The target is a winged helix-turn-helix transcriptional regulator from a candidate division KSB1 bacterium: MTTIHKGSDFKAAVFKALAHPNRLRILAALRAGEKCNCELGPLLELEQSNLSRHLLTLAEAGLVSARREGVRLIYRVTDPSVFALIDRAGVMIKKAFAQRAELLEIL

The starting binder is an antibody Fv: VH: QVQLVQSGAEVKKPGSSVKVSCKASGGTFSRDAISWVRQAPGQGLEWMGGIGTSSGATNYAQKFQGRVTITADESTSTAYMELSSLRSEDTAVYYCARENESTLLALDIWGQGTMVTVSS VL: DIQMTQSPSTLSASVGDRVTITCRASRDVLSRLAWYQQKPGKAPKLLIYLASRLQSGVPSRFSGSGSGTEFTLTISSLQPDDFATYYCQQNFDGGIYTFGGGTKVEIK

This is the structural model for those sequences.
Amino acid sequence: MTTIHKGSDFKAAVFKALAHPNRLRILAALRAGEKCNCELGPLLELEQSNLSRHLLTLAEAGLVSARREGVRLIYRVTDPSVFALIDRAGVMIKKAFAQRAELLEIL
Amino acid sequence: QVQLVQSGAEVKKPGSSVKVSCKASGGTFSRDAISWVRQAPGQGLEWMGGIGTSSGATNYAQKFQGRVTITADESTSTAYMELSSLRSEDTAVYYCARENESTLLALDIWGQGTMVTVSS
Amino acid sequence: DIQMTQSPSTLSASVGDRVTITCRASRDVLSRLAWYQQKPGKAPKLLIYLASRLQSGVPSRFSGSGSGTEFTLTISSLQPDDFATYYCQQNFDGGIYTFGGGTKVEIK
């Protein structure tokens, strides 16, 4: 595998981890600080097994990490730079909707 | 580089207790948990329990519940494991290890081990 | 408790061989599995975390795969330094951590 091919695979893994509404909601919930899985489940209305699979997918991509407090796991965002990616996607979407809304007004 | 340095070897009589220390050197515990793992001669690894170093919250393997007490002193960056009512089958090397956040709680740094020998 | 079964318990191989060690969990642990290397008289050393992630400083001839209940550690080309006992360990959410029974790799 070439260096360029490996680099694209790493980037794709990050974007694949972000490509789920519930994983974006988990990251949003962690934006202001760490939370235990016991808080995240009720907050996001996610069953614990489903939550655990999403948290693992994010952790495998390096987007969240955890520390142990007895039987509880306390999750946090590993690198807040992920929010720049997510926020930029929002900017792109708003731009596209504004352009669409402008076109509809011409009608 | 963080290192975990454990207290020295101990020889104990059955029925007594042992307390092994584990000190972080070249850094602090930070937000990490410390696990205790033992290994009897010629045997595999056996997780005993762990402690969140900031909160003091513990979790113990059922086999050791009631006999093991794990503590931490954040000011000295030292964790302790005390095993009571010692028996000859408690003869083992006792390790402390750091549960690392970035590896999603894999044990990334291990102490050198403390041999505890229980004999009459 | 989640039980971890390693196989084989012992294997003999020559330098340059591809070596595969298997670990089976009694329940789904997702990818919450680590691999450790232990040489005689020494503390264990982390090799692989999250089933497939290589720890810093570990040679690239080591790799891990699997998820759920079945996992493998592979050494692509066995070296003399790889004589050791290898352990898998599950660290599934909120549970008791457990180790496999170990696999001793002997160099022919």

The site spans a target helix carrying Ser52, Arg53, Leu56 and Glu60, the strands and turn from Ser65 to Arg76, and nearby Glu34. VL mainly faces the helix, and VH the arginine-rich strands. Residues are numbered sequentially along each chain, and binder residues are marked VH or VL. Every structure and binding effect here is computed, not measured. Each mutant is built on and compared with the current lead, initially the starting Fv.

Is binding stronger or weaker with VH S102R and VL S31R?

Prediction: Stronger, and this mutant becomes the current lead. VL Ser31 hydrogen-bonds to target Glu60; arginine makes that a salt bridge and still lies against target Leu56. VH Ser102 has no consistent contact, and its replacement sits near the like-charged target Arg76. The salt bridge is the likelier source of the gain, though neither replacement is tested alone.

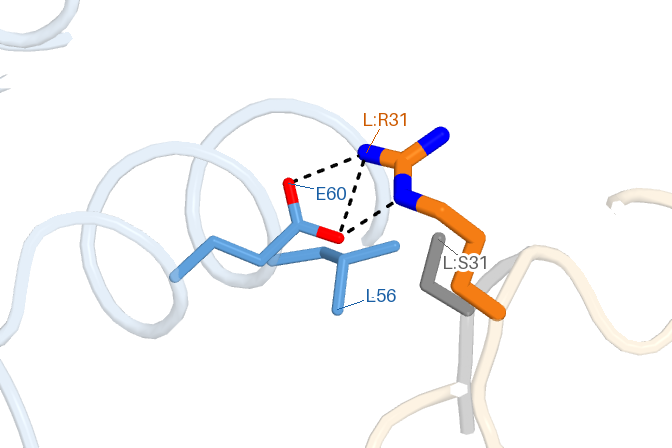
VL S31R beside target Leu56 and Glu60, with the old side chain gray, the new one orange and target residues blue. Throughout, dashed lines are the polar contacts of just the one model drawn; a bond that most other predictions lack is treated as absent in the text.

How do VH A33E and VH S55Y alter the interaction?

Prediction: It is greatly diminished. In the lead, VH Ala33 rests against target Arg68 and VH Ser55 grazes target Glu69. The mutant has no reliable pose. Glutamate could in principle pair with Arg68, but both replacements add bulk where room may be scarce.

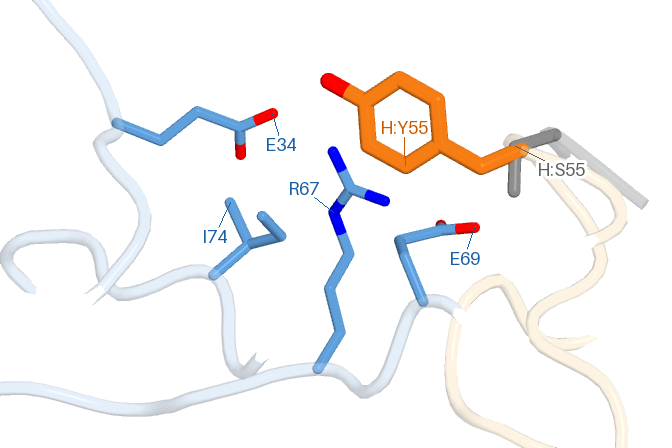
VH S55Y overlaid on the lead's pose, near target Arg67 and Glu69.

Do VH R31K, VL D28H and VL L30I improve, impair or maintain binding?

Prediction: They likely impair it. The lead has salt bridges from VH Arg31 to target Glu34 and from VL Asp28 to target Arg53, while VL Leu30 lies along the helix. The mutant's placement is uncertain, but lysine has less reach than arginine, histidine lacks the negative charge, and isoleucine branches closer to the backbone.

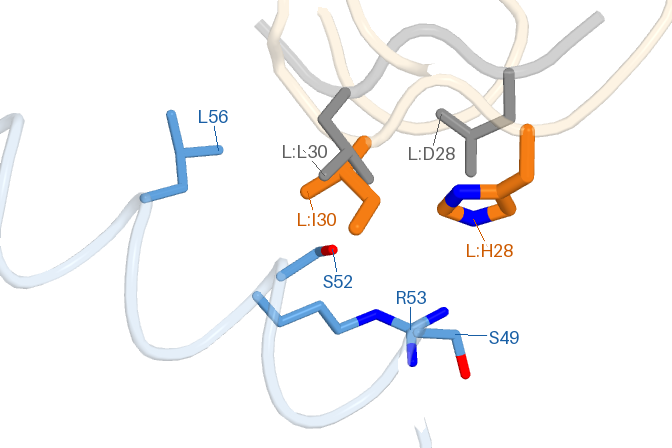
VL L30I and D28H beside target Ser52, Arg53 and Leu56.

In what direction, if any, do VH A57K and VL Y97F move binding?

Prediction: It stays about level, and the lead is kept. VH Lys57 touches target Glu69 as alanine does, forming no salt bridge. VL Phe97 only skims target Arg68, against which tyrosine rests. Elsewhere, VL Gly95 gains a backbone hydrogen bond to Arg68 and VL Arg53 loses one to the backbone of target Glu60, so small changes may cancel.

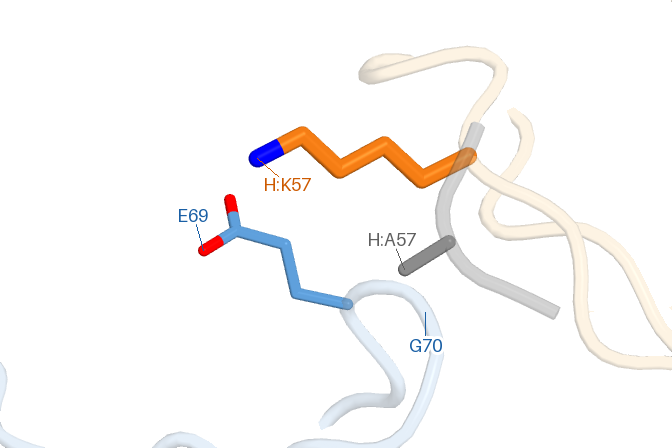
VH A57K beside target Glu69 and Gly70.

What is the net effect of VH R31W and VL Y97E?

Prediction: A large loss in binding, with no dependable pose. Tryptophan cannot reproduce the salt bridge from VH Arg31 to target Glu34. Glutamate at VL 97 offers target Arg68 an opposite charge but removes the ring that lies against it. Either could be costly.

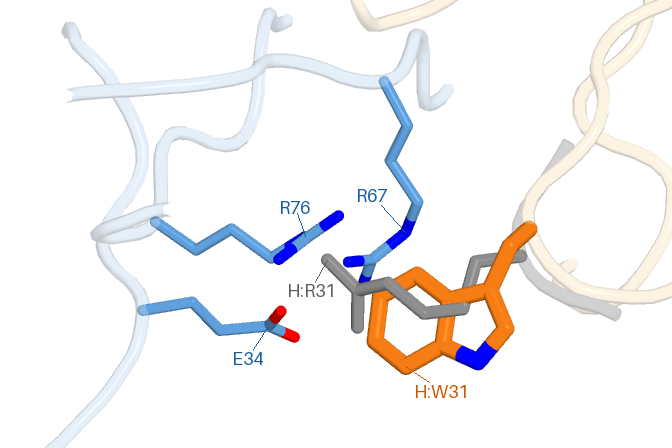
VH R31W among target Glu34, Arg67 and Arg76.

Do VH R31P, VH G52H and VL L50N favour or disfavour binding?

Prediction: They strongly disfavour it. The model cannot place this mutant, so any cause is inferred. Proline removes the charge that pairs with target Glu34 and constrains the loop. Histidine adds a ring where VH Gly52 brushes target Arg68, and asparagine makes VL 50 polar beside target Leu56.

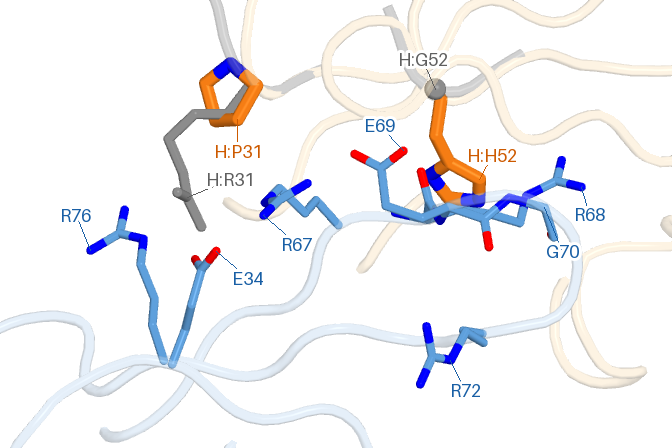
VH R31P and G52H overlaid on the lead's pose, near target Glu34, Arg67 and Arg68.

Which word fits binding with VH R31L, VH G52R and VL Y97W: stronger or weaker?

Prediction: Weaker, and the pose is unresolved. Leucine also forfeits the bridge to target Glu34. Arginine at VH 52 would bring positive charge toward target Arg68, while tryptophan enlarges the VL ring beside that same residue. All four replacements of VH Arg31 appear in poorer mutants, though always with other changes.

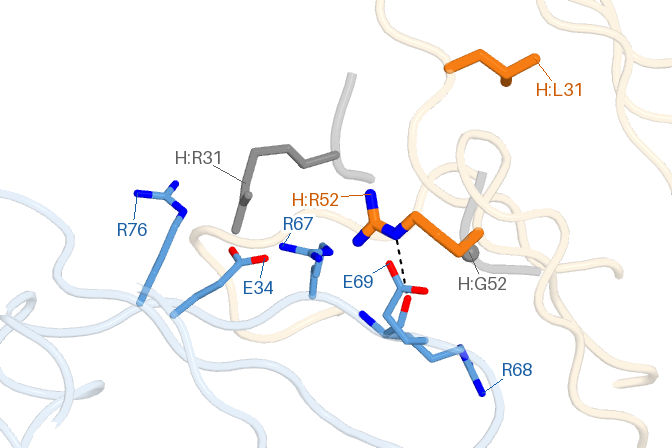
VH G52R and R31L near target Glu34, Arg67 and Arg68.

What do VH E99R and VH L105I do to the interaction?

Prediction: They diminish it sharply. In the lead, VH Glu99 forms a salt bridge with target Arg68, and VH Leu105 nestles against target Arg67 and Arg68. No trustworthy pose emerges. Reversing the charge plausibly turns attraction into repulsion, although isoleucine's different shape may contribute.

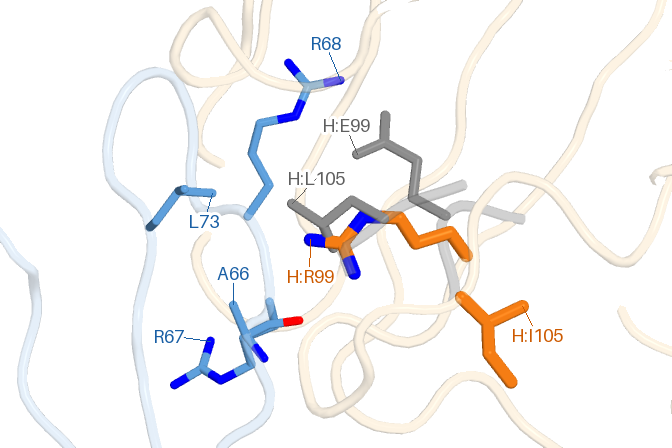
VH L105I and E99R overlaid on the lead's pose, near target Arg67 and Arg68.

Is binding improved, impaired or maintained by VL L30M, VL R53F and VL G94V?

Prediction: Likely improved, and all three enter the current lead. VL Gly94 hardly reaches the target, whereas valine meets target Arg68, Val71 and Leu73. VL Met30 keeps leucine's contacts with target Ser52, Arg53 and Leu56. VL Phe53 stays against target Glu60 without arginine's hydrogen bond to its backbone, and VL Tyr97 loses its packing with Arg68. Added nonpolar contact at VL 94 may outweigh these losses, but its share is not isolated.

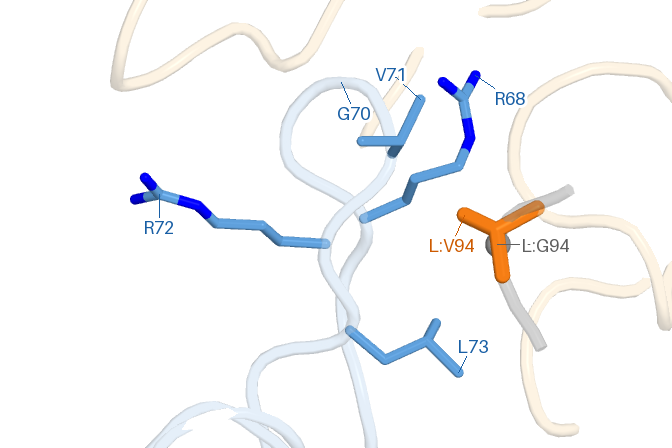
VL G94V beside target Arg68, Val71 and Leu73.

Which way, if either, do VH E101D and VH L105R shift binding?

Prediction: Far downward, leaving no credible pose. The lead's VH Glu101 runs along target Ser65 to Arg67, makes a backbone-to-backbone hydrogen bond with Ala66 and forms a salt bridge with Arg76. Aspartate keeps the charge but may fall short. Arginine at VH 105 would put a positive charge where leucine meets target Arg67, Arg68 and Leu73.

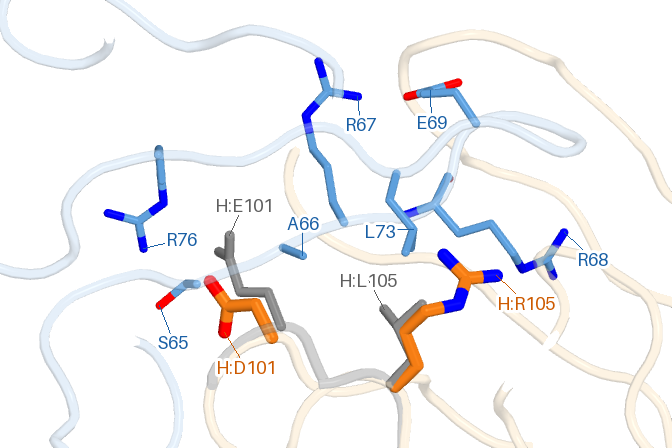
VH E101D and L105R overlaid on the lead's pose, near target Arg67, Arg68 and Arg76.

What net change follows from VH E99Y, VL M30T and VL L50Q?

Prediction: A large loss in binding. With the pose in doubt, only the lead's contacts offer clues. Tyrosine removes the acid that pairs with target Arg68, and threonine offers the helix less nonpolar surface than VL Met30. Glutamine alters only a glancing contact with target Leu56 and Glu60.

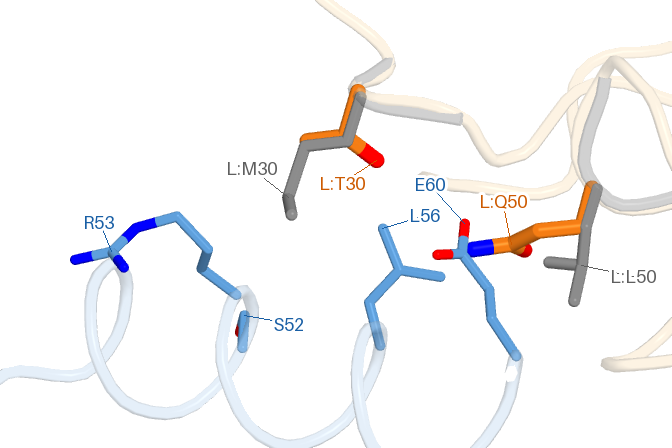
VL M30T and L50Q overlaid on the lead's pose, near target Arg53, Leu56 and Glu60.

Is binding favoured or disfavoured by VH A33S, VH E101Y and VL Y97L?

Prediction: Strongly disfavoured. VH Ser33 trades alanine's packing for a hydrogen bond to the backbone of target Arg68. VH Tyr101 keeps the backbone bond to target Ala66 but loses the salt bridge to Arg76. VL Leu97 makes no lasting contact, whereas tyrosine hydrogen-bonds to Arg68 in this lead. Losing side-chain partners for both arginines probably outweighs the new bond.

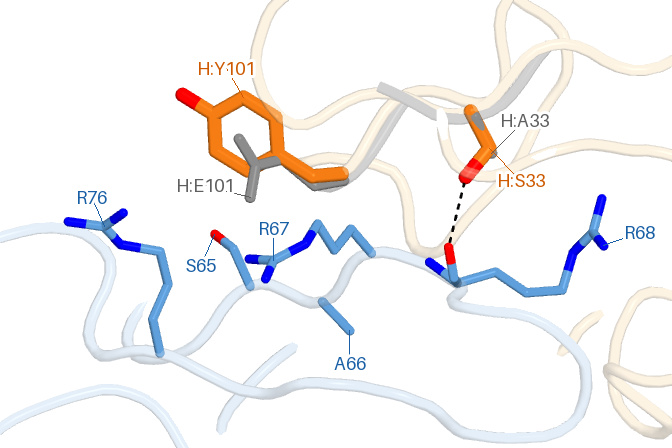
VH E101Y and A33S beside target Ala66, Arg68 and Arg76.

Do VH G50R and VH S54D make binding stronger or weaker?

Prediction: Much weaker, with no settled pose. VH Gly50 lies at the edge of target Arg68, and VH Ser54 lightly touches target Arg67 and Glu69. Each replacement could meet a like charge, arginine at Arg68 and aspartate at Glu69, and the arginine may also be too large.

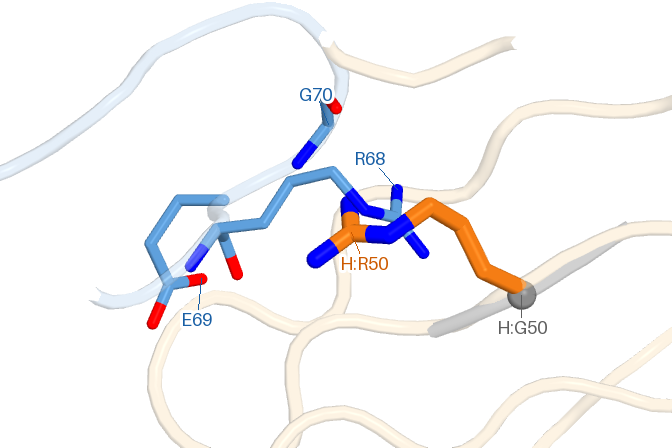
VH G50R overlaid on the lead's pose, near target Arg68, Glu69 and Gly70.

How does the interaction respond to VH A57G and VL Y97H?

Prediction: It is diminished. VH Ala57 contacts target Glu69, but glycine merely brushes Gly70. VL His97 preserves the hydrogen bond to target Arg68, while VL Val94 loses contact with that residue. Thinner packing around the turn may explain the decline.

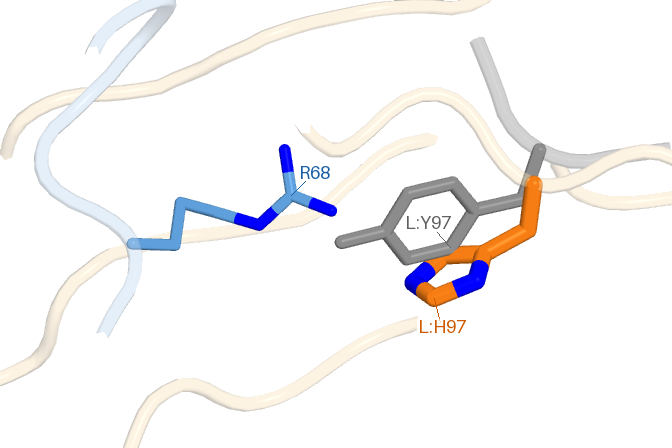
VL Y97H beside target Arg68.

Would VH E101A and VL R32W improve, impair or maintain binding?

Prediction: They likely impair it severely, and the mutant cannot be placed reliably. Alanine cannot form VH Glu101's salt bridge with target Arg76. Tryptophan puts a broad ring where VL Arg32 only skirts target Leu56 and Leu73. Every mutant that changes Glu101 fares far worse, suggesting that both its charge and length matter.

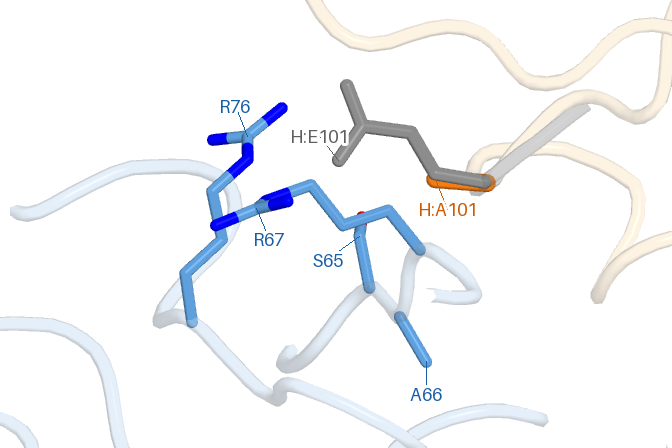
VH E101A overlaid on the lead's pose, near target Ala66, Arg67 and Arg76.

Where, if anywhere, do VH S54T and VH S55G move binding?

Prediction: Upward, and this mutant becomes the current lead. VH Thr54 settles against target Arg67, which serine only grazes. VH Gly55 exchanges serine's packing with target Glu69 for a backbone hydrogen bond, and VH Gly56 and Ala57 gain backbone bonds to Glu69 too. Glycine's flexibility may let the loop wrap around this acid, though the two replacements are not separated.

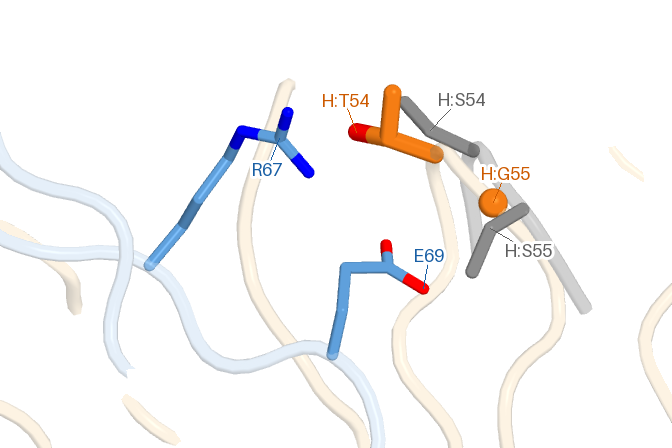
VH S54T and S55G beside target Arg67 and Glu69.

What is the overall effect of VH G52W and VH G55D?

Prediction: A large loss in binding, without a convincing pose. Tryptophan probably crowds target Arg68 and Glu69, which VH Gly52 just reaches; histidine and arginine here also appear in poorer mutants. Aspartate would place a negative charge where the backbone of VH Gly55 bonds to Glu69.

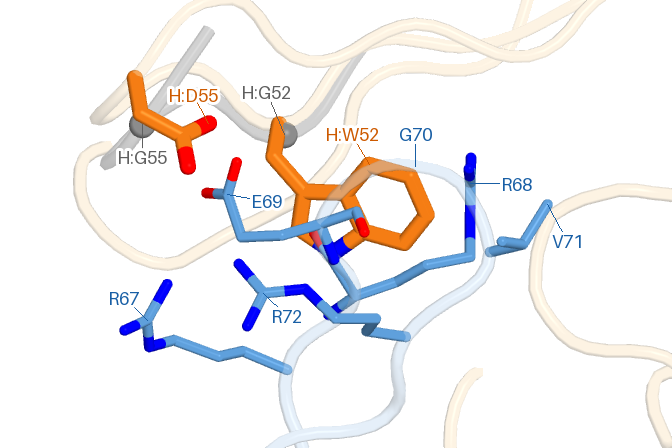
VH G55D and G52W overlaid on the lead's pose, near target Arg68 and Glu69.

The best design carries VH S54T, S55G and S102R with VL L30M, S31R, R53F and G94V. It is predicted to bind far better than the starting Fv, with moderate confidence in its interface: VH: QVQLVQSGAEVKKPGSSVKVSCKASGGTFSRDAISWVRQAPGQGLEWMGGIGTTGGATNYAQKFQGRVTITADESTSTAYMELSSLRSEDTAVYYCARENERTLLALDIWGQGTMVTVSS VL: DIQMTQSPSTLSASVGDRVTITCRASRDVMRRLAWYQQKPGKAPKLLIYLASFLQSGVPSRFSGSGSGTEFTLTISSLQPDDFATYYCQQNFDVGIYTFGGGTKVEIK

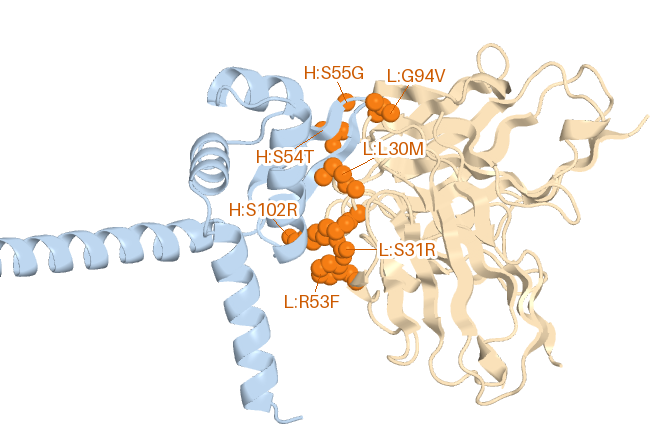
The final complex, with the target pale blue, the binder pale orange and side chains that differ from the start as orange spheres.

Although replacements are only tested in groups, the predictions favour a binder that matches the target's charges: glutamates at VH 99 and 101 for target Arg68 and Arg76, and arginines at VH 31 and VL 31 for target Glu34 and Glu60. They favour a compact VH loop, with Thr54 against target Arg67 and the backbone of Gly55 to Ala57 holding Glu69.

Nonpolar side chains suit VH 105, beside the strands, and VL 30, along the helix. Valine at VL 94 may help, though its contacts do not persist in the final model. VL 97 suits tyrosine next to target Arg68, with phenylalanine apparently tolerated. The predictions argue against shortening, neutralising or reversing the paired charges, adding bulk at VH 50, 52 or 55, and crowding Arg68 with positive charge.